Side chains at the interface of a minibinder and the Campylobacter ferric uptake regulation protein

A phenylalanine near the target's N terminus is surrounded by side chains from the binder's opening loop and last helix. It belongs to a largely helical, aromatic-rich site on the Campylobacter ferric uptake regulation protein, which we approach with a four-helix minibinder of 63 residues.

Target sequence: MHTFDKFYMKFLELLRDYGYKNSAAKEQILKILFSSDEHLGASEIQTKIKSEFRRNVSLTAIYQFLNFLQDFGLVLSFEENGINKFELNLKSHHDHLVCTKCGATENFFDKDIEEKQEQICRNSGFKLEGHAMILYGICLKCQNK

Starting binder: PSEDEELTDEQMELVMEFFIMILYFSQEEINSEEGKKLKAKLKKAVAEYPELFISAIEQVINR

Folding the sequences together gives this model.
């Protein structure tokens, strides 16, 4: 059973009707965000679009789309070394335990934590647009060394 | 209980409307009264079912 097969057939039909060219840069931005293991700045995204897809997209256009995605809560932004970085908000896929000794990674999900994060945002007057949580520790294997 | 592995008709409609808006709406369409209503509807849907929309994006970009 293919959860999205029916959706994808209909989506391809709509892509034909609306014209493929209008979405190419936006689709390429999404592909880069999904495929990257790194947090990316807008300039890095621009460079990857040029190298991987041979398309020149302005930084203004990239920021406009990233800000639009952030408004939906699909993209998180944060600062690294004075540069704004972006990643997709993969809520269930961004809650990780990471071993600082061997790099082993486990996903986790806890409904109470999710609810508290939403509550903190509401209480502070923030519009919640996404989150990522990484817990750093030492896995059992590395503890038993 | 386990979740459905298939999209409901409602879920499929939300995902289709989402992709039309994020990929194809002009700024004028987004700022129209109908566009504002749709954006508000979709923002609520993304907040309630974030995994649905993230999975849908992944499926679209990997095809």
């Amino acid at each position: 059973m293919h959860t999205f097969d029916k959706f994808y057939m209909k989506f391809l039909e709509l892509l034909r009707d609306y014209g493929y060219k209008n979405s190419a840069a936006k689709e390429q931005i999404l592909k880069i965000l999904f495929s990257s293991d790194e947090h990316l700045g807008a300039s890095e995204i621009q460079t990857k679009i040029k190298s991987e897809f041979r398309r020149n997209v302005s930084l203004t256009a990239i920021y406009q789309f990233l800000n639009f995605l952030q408004d939906f809560g699909l993209v998180l932004s944060f600062e690294e070394n004075g540069i704004n970085k972006f990643e997709l908000n993969l809520k269930s896929h961004h809650d990780h335990l990471v071993c600082t000794k061997c790099g082993a990674t486990e996903n986790f999900f806890d409904k109470d934590i999710e609810e508290k994060q939403e509550q903190i945002c509401r209480n502070s007057g923030f519009k919640l647009e996404g989150h990522a949580m990484i817990l750093y520790g030492i896995c059992l294997k590395c503890q038993n060394k | 209980p386990s979740e459905d592995e298939e999209l409901t008709d409602e879920q499929m409609e939300l995902v289709m409307e989402f992709f039309i808006m994020i990929l194809y709406f002009s700024q004028e369409e987004i700022n129209s009264e109908e566009g504002k209503k749709l954006k508000a509807k979709l923002k609520k849907a993304v907040a309630e079912y974030p995994e649905l929309f993230i999975s849908a994006i992944e499926q679209v970009i990997n095809r």

Every structure and every verdict on binding here comes from computation, with nothing measured. Each design is made from, and compared with, the best one so far, called the parent sequence. Mutations are always in the binder.

Design 1. I54L changes a helix 4 isoleucine that rests on target F34, L74 and L90. Compared with the parent sequence, it produces equivalent predicted binding. Leucine keeps only L90, while binder V60 picks up target F4 and Y8, which may compensate. The parent stays.

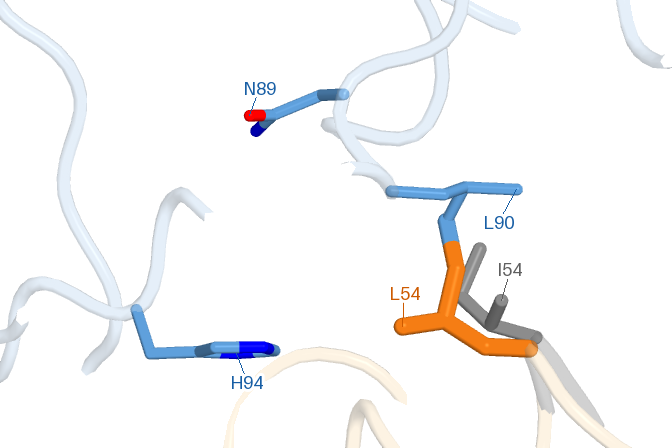
I54L near target N89, L90 and H94, with the old binder overlaid on the new pose, the old side chain gray, the new one orange and target residues blue. The close-ups each come from a single predicted structure, whose polar contacts are dashed; the text follows the consensus of the predictions, so the two can differ.

Design 2. L7F+L23K+A56F alters L7, on target T3 and F4; L23, on target F11, S23, K26 and E27; and A56, on target F4. Predicted affinity falls sharply. The complex cannot be modelled reliably, so there are no new contacts to read. A lysine beside target K26 could be unfavorable, but so could either added ring.

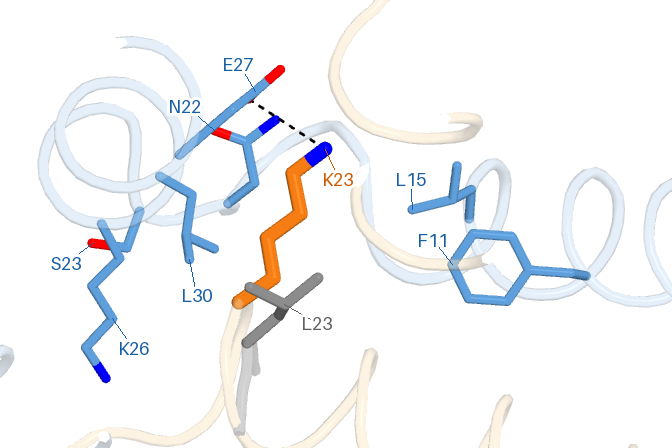
L23K with target F11, S23, K26 and E27.

Design 3. V15F enlarges a helix 1 valine lying against target F7. The variant greatly improves predicted binding and becomes the parent sequence. The ring still meets only F7, while the backbone of binder F25 gains a hydrogen bond to target K26. Aromatic packing may help, though the contacts hardly explain so large an effect.

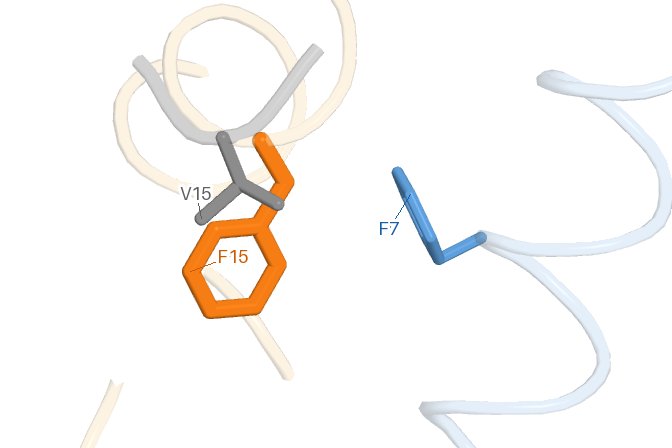
V15F beside target F7.

Design 4. I20Q+E51D+Q59E changes I20, set among target F11, L14, L15 and Y20; E51, grazing target L90, K91 and H94; and Q59, on target F4. The combination produces looser predicted binding. Q20 keeps L14 and hydrogen bonds to target Y18, but loses its other partners, while the two acids change little in contact. Lost nonpolar packing is a plausible cause, though it is not isolated.

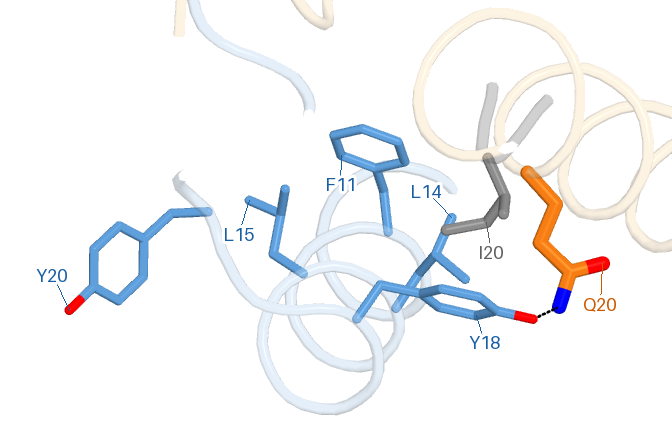
I20Q among target F11, L14, L15, Y18 and Y20.

Design 5. F19M replaces a helix 1 ring that touches target F7 and F11. Computed affinity slips. Methionine reaches both partners, but binder M12 leaves target F7 and binder Y24 loses its hydrogen bond to target S23. A flat, rigid ring probably fits these phenylalanines better than a flexible chain.

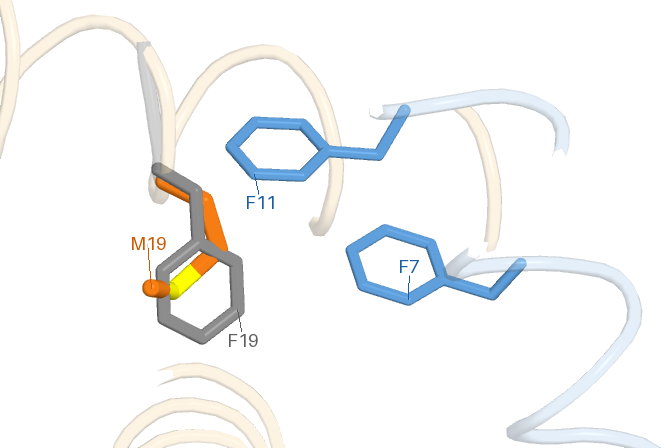
F19M with target F7 and F11.

Design 6. M21L+Y24K+V46F changes M21, on target F68 and F72; Y24, on target L15, Y20, K21 and S23; and V46, on target F72 and L74. The variant reduces predicted binding. Most partners persist: K24 loses only K21, and F46 adds target G73. However, binder K39 and K43 stop packing against target D71, suggesting that helix 3 is disturbed. No single mutation can be blamed.

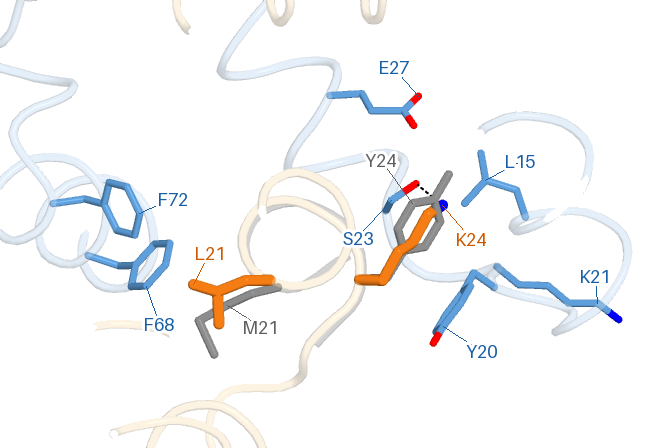
Y24K and M21L with target L15, Y20, S23, F68 and F72.

Design 7. F18V shrinks a helix 1 ring seated on target F72 and L74. This produces far looser modelled binding. Valine retains F72 but no longer reaches L74. It probably leaves this hydrophobic patch underfilled, and its branched side chain is also less suited to a helix.

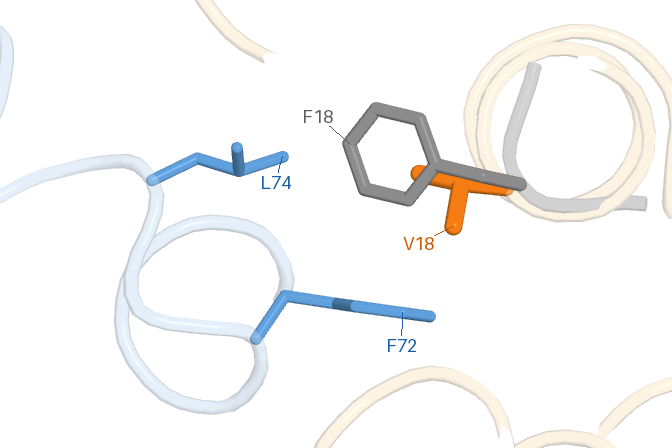
F18V beside target F72 and L74.

Design 8. V60F enlarges a helix 4 valine touching target F4 and Y8. Predicted affinity is preserved, and the parent sequence stays. The ring adds target F7, F11 and E27, while binder R63 shifts its salt bridge from target D5 to E27. Perhaps the cost of placing a nonpolar ring against a carboxylate offsets the extra packing.

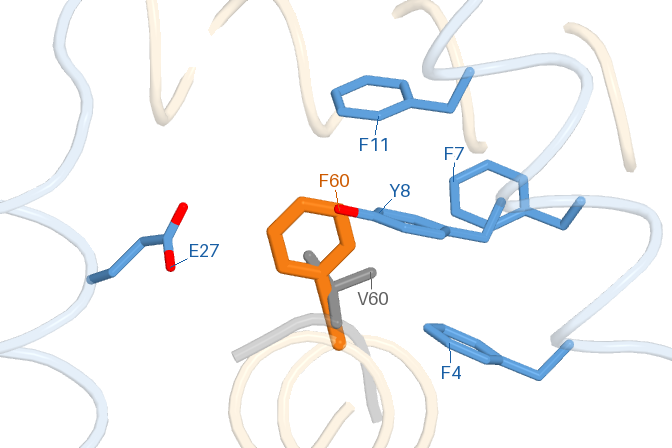
V60F among target F4, F7, Y8, F11 and E27.

Design 9. I30F+V60I+R63Y changes I30, on target F68, along with V60 and R63, both on target F4 and Y8. R63 also forms a salt bridge with target D5. The variant weakens computed binding. F30 keeps F68, I60 adds target F11, and Y63 hydrogen bonds to D5. Giving up the charge pair may matter, but the three effects cannot be separated.

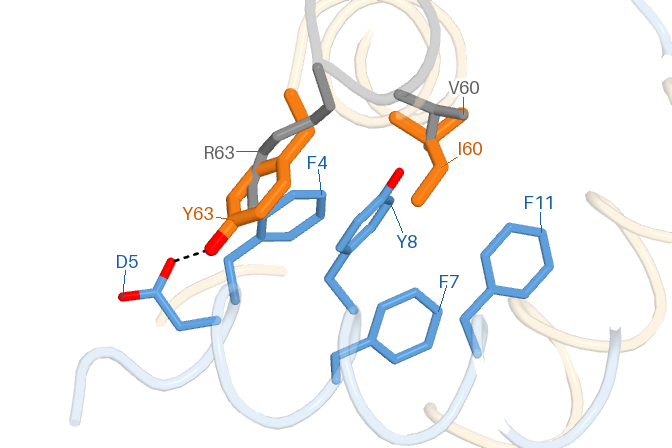
R63Y and V60I with target F4, D5, Y8 and F11.

Design 10. L23F+Y24Q+E58A changes L23, on target K26 and E27; Y24, on target L15, Y20, K21 and S23; and E58, on target F34. Together they produce much looser predicted binding. F23 spreads onto target F11, S23 and L30, and A58 keeps F34. Q24 retains L15 but turns toward target Y18 and G19, giving up the tyrosine's hydrogen bond to S23. Crowding or the missing tyrosine ring could be responsible.

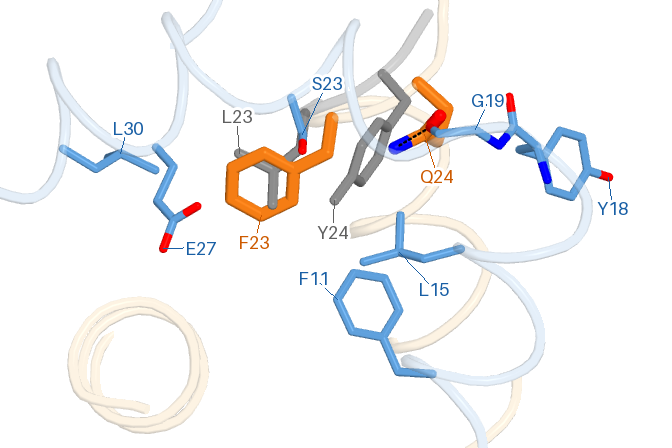
Y24Q and L23F with target F11, L15, Y18, G19, S23 and L30.

Design 11. I61E puts an acid in place of a helix 4 isoleucine lying on target L30, K31 and F34. Modelled affinity drops steeply. Glutamate keeps L30, loses the other two and meets target E27. The likely penalties are lost hydrophobic packing and like charges brought together.

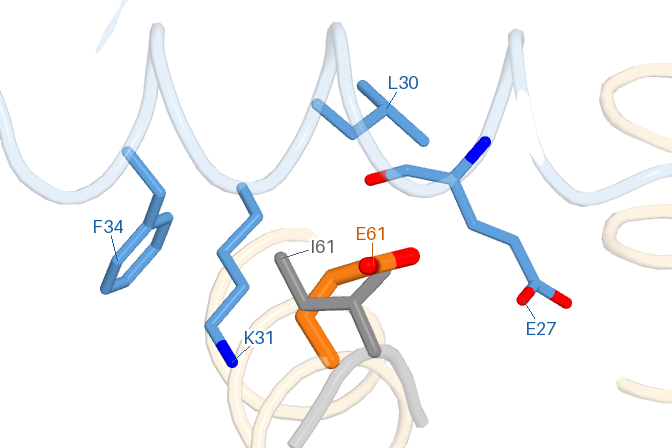
I61E with target E27, L30, K31 and F34.

Design 12. D4S+Q59Y+I61W changes D4, which brushes target T3; Q59, on target F4; and I61, on target L30, K31 and F34. The variant greatly reduces predicted binding. S4 has no stable partner, Y59 adds target H2, D5 and Y8, and W61 keeps the isoleucine's partners. Nearby, binder I57 leaves target L30, and binder V60 and R63 leave target F4, so the larger rings may displace helix 4.

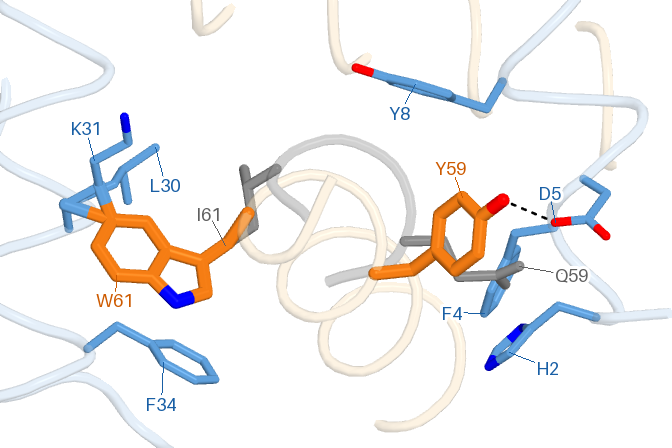
I61W and Q59Y with target F4, D5, Y8, L30, K31 and F34.

Design 13. E3F+F15V+I22M changes E3, a loop residue with no lasting contact; F15, on target F7; and I22, on target F68 and F72. The set produces tighter predicted binding and becomes the parent sequence. F3 covers target T3, F4 and F7, and V15 stays on F7. M22 lies against target L30, F65 and F68, with a backbone hydrogen bond to target K26. Notice that design 3's mutation is reversed: F3 may take over the ring's role at F7, though credit belongs to the whole set.

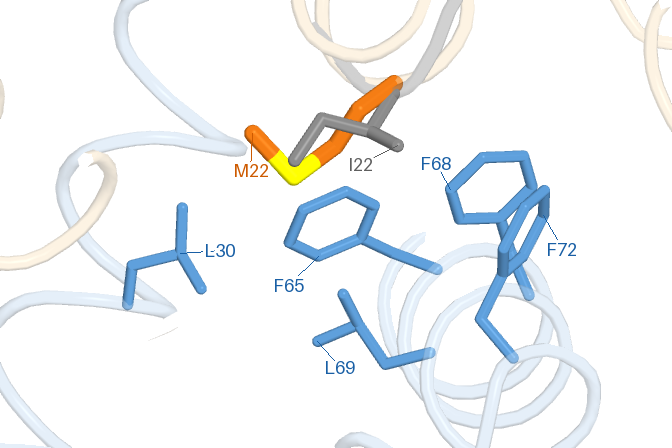
I22M among target L30, F65, F68, L69 and F72.

Design 14. M16R+F25Y+Q59E changes M16, on target F7 and K10; F25, just reaching target K26; and Q59, on target F4. Expected affinity slips. R16 exchanges its partners for target L14, while the other two keep theirs. Arginine may cover F7 poorly, but Q59E also appears in design 4 and could contribute to both declines.

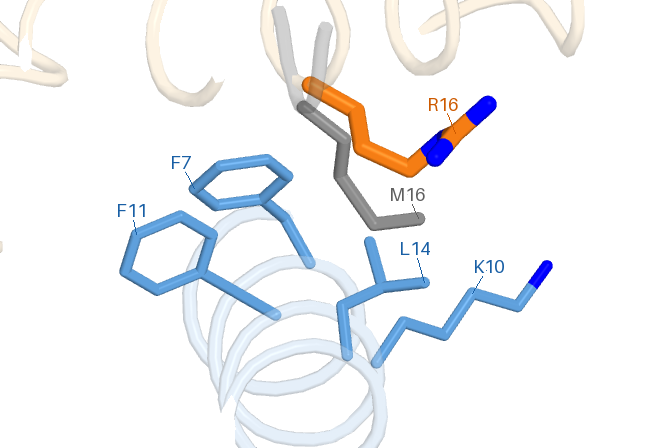
M16R with target F7, K10, F11 and L14.

Design 15. P50H replaces a helix 4 proline that has no regular target partner. The variant does essentially nothing to predicted binding and is not kept. Histidine touches target L74 and N89, hydrogen bonding to the latter's backbone. At the rim of an interface, such a bond may simply replace one with water.

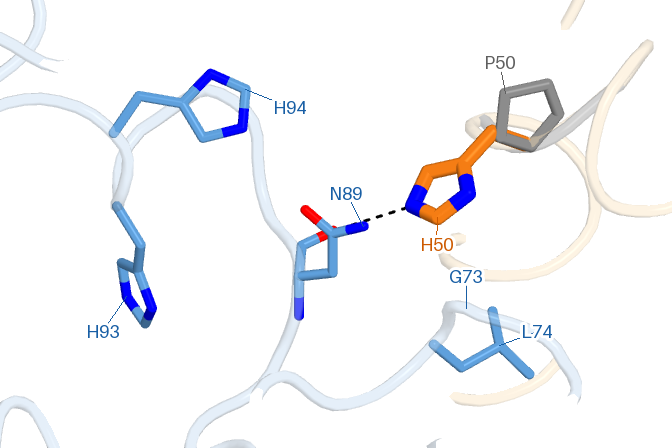
P50H near target G73, L74 and N89.

Design 16. I20V trims an isoleucine now resting on target F11 and L14. It produces equivalent computed binding, so I20 stays. Valine keeps L14 and trades F11 for target Y18. This position apparently tolerates a smaller side chain that remains nonpolar.

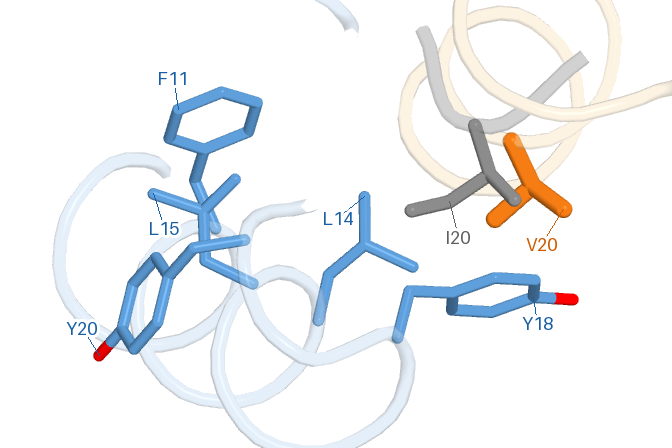
I20V with target F11, L14 and Y18.

Design 17. V60Y replaces a valine that, in this parent, touches only target F4. Predicted affinity climbs, and the mutation is carried forward. Tyrosine adds target Y8, F11 and E27, with a hydrogen bond to E27. Its hydroxyl may give the carboxylate the partner that phenylalanine cannot supply in design 8, although the two parents differ.

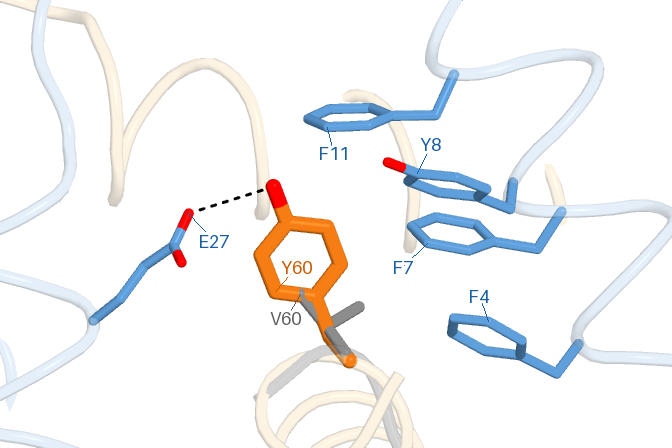
V60Y among target F4, F7, Y8, F11 and E27.

Design 18. D4K reverses the charge of a loop residue in glancing contact with target T3. The variant leaves modelled binding essentially unchanged and is not kept. Lysine also only brushes T3, so charge probably matters little here.

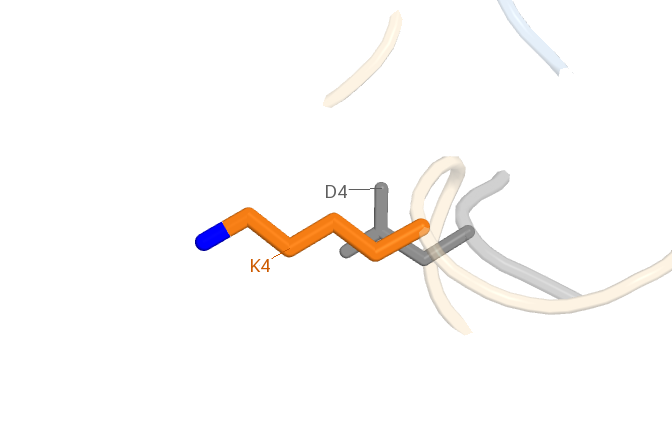
D4K, with no target residue near enough to be drawn.

Design 19. N62L replaces a helix 4 asparagine that makes no consistent target contact. It produces looser predicted binding. Leucine reaches target L30, K31 and F34, the patch served by binder I61. These added contacts do not explain the decline.

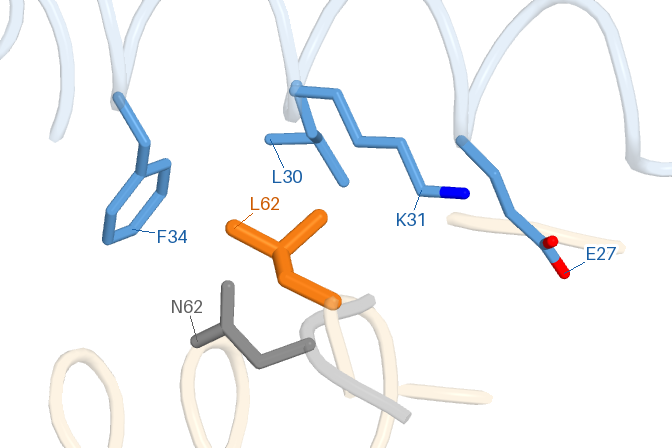
N62L with target E27, L30, K31 and F34.

The best of the series is design 17, which differs from the start by E3F+I22M+V60Y. Its interface is modelled with confidence, and its predicted binding is far stronger than that of the starting binder.

Final binder: PSFDEELTDEQMELVMEFFIMMLYFSQEEINSEEGKKLKAKLKKAVAEYPELFISAIEQYINR

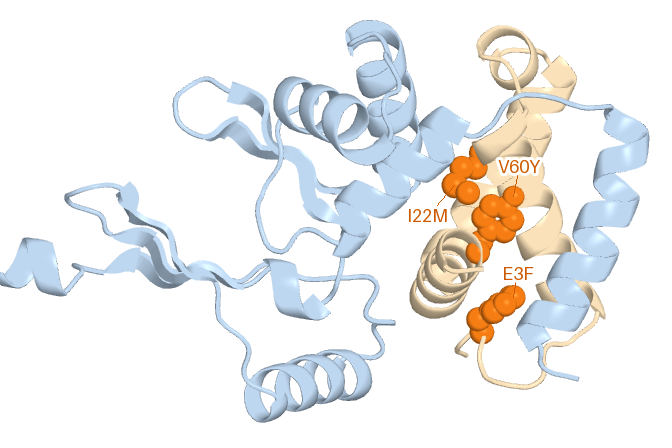
The final complex, with the target pale blue, the binder pale orange and side chains that differ from the start as orange spheres.

What does this target want? The predictions favor a broad, closely fitted hydrophobic face. On binder helix 1, they favor phenylalanine at 18 for target F72 and L74, and at 19 for target F7 and F11, with isoleucine or valine at 20. Target F7 appears to reward a further ring, from position 15 or perhaps position 3. Methionine at 22 reaches target L30, F65 and F68, though it and binder F3 are supported only as part of a set.

On helix 4, the predictions favor isoleucine at 61 against target L30, K31 and F34, and tyrosine at 60, which combines aromatic packing with a hydrogen bond to target E27. In the final model, binder K39 and K43 pair with target D71, and binder R63 with target E27.

The substitutions to avoid, by these predictions, are valine at 18, methionine at 19, glutamate at 61 and leucine at 62. Combined mutations also suggest caution about replacing binder M16, L23 or Y24, making position 20 polar, or enlarging position 61. Extra contacts alone are a poor guide: each side chain needs the shape and polarity of the patch it meets.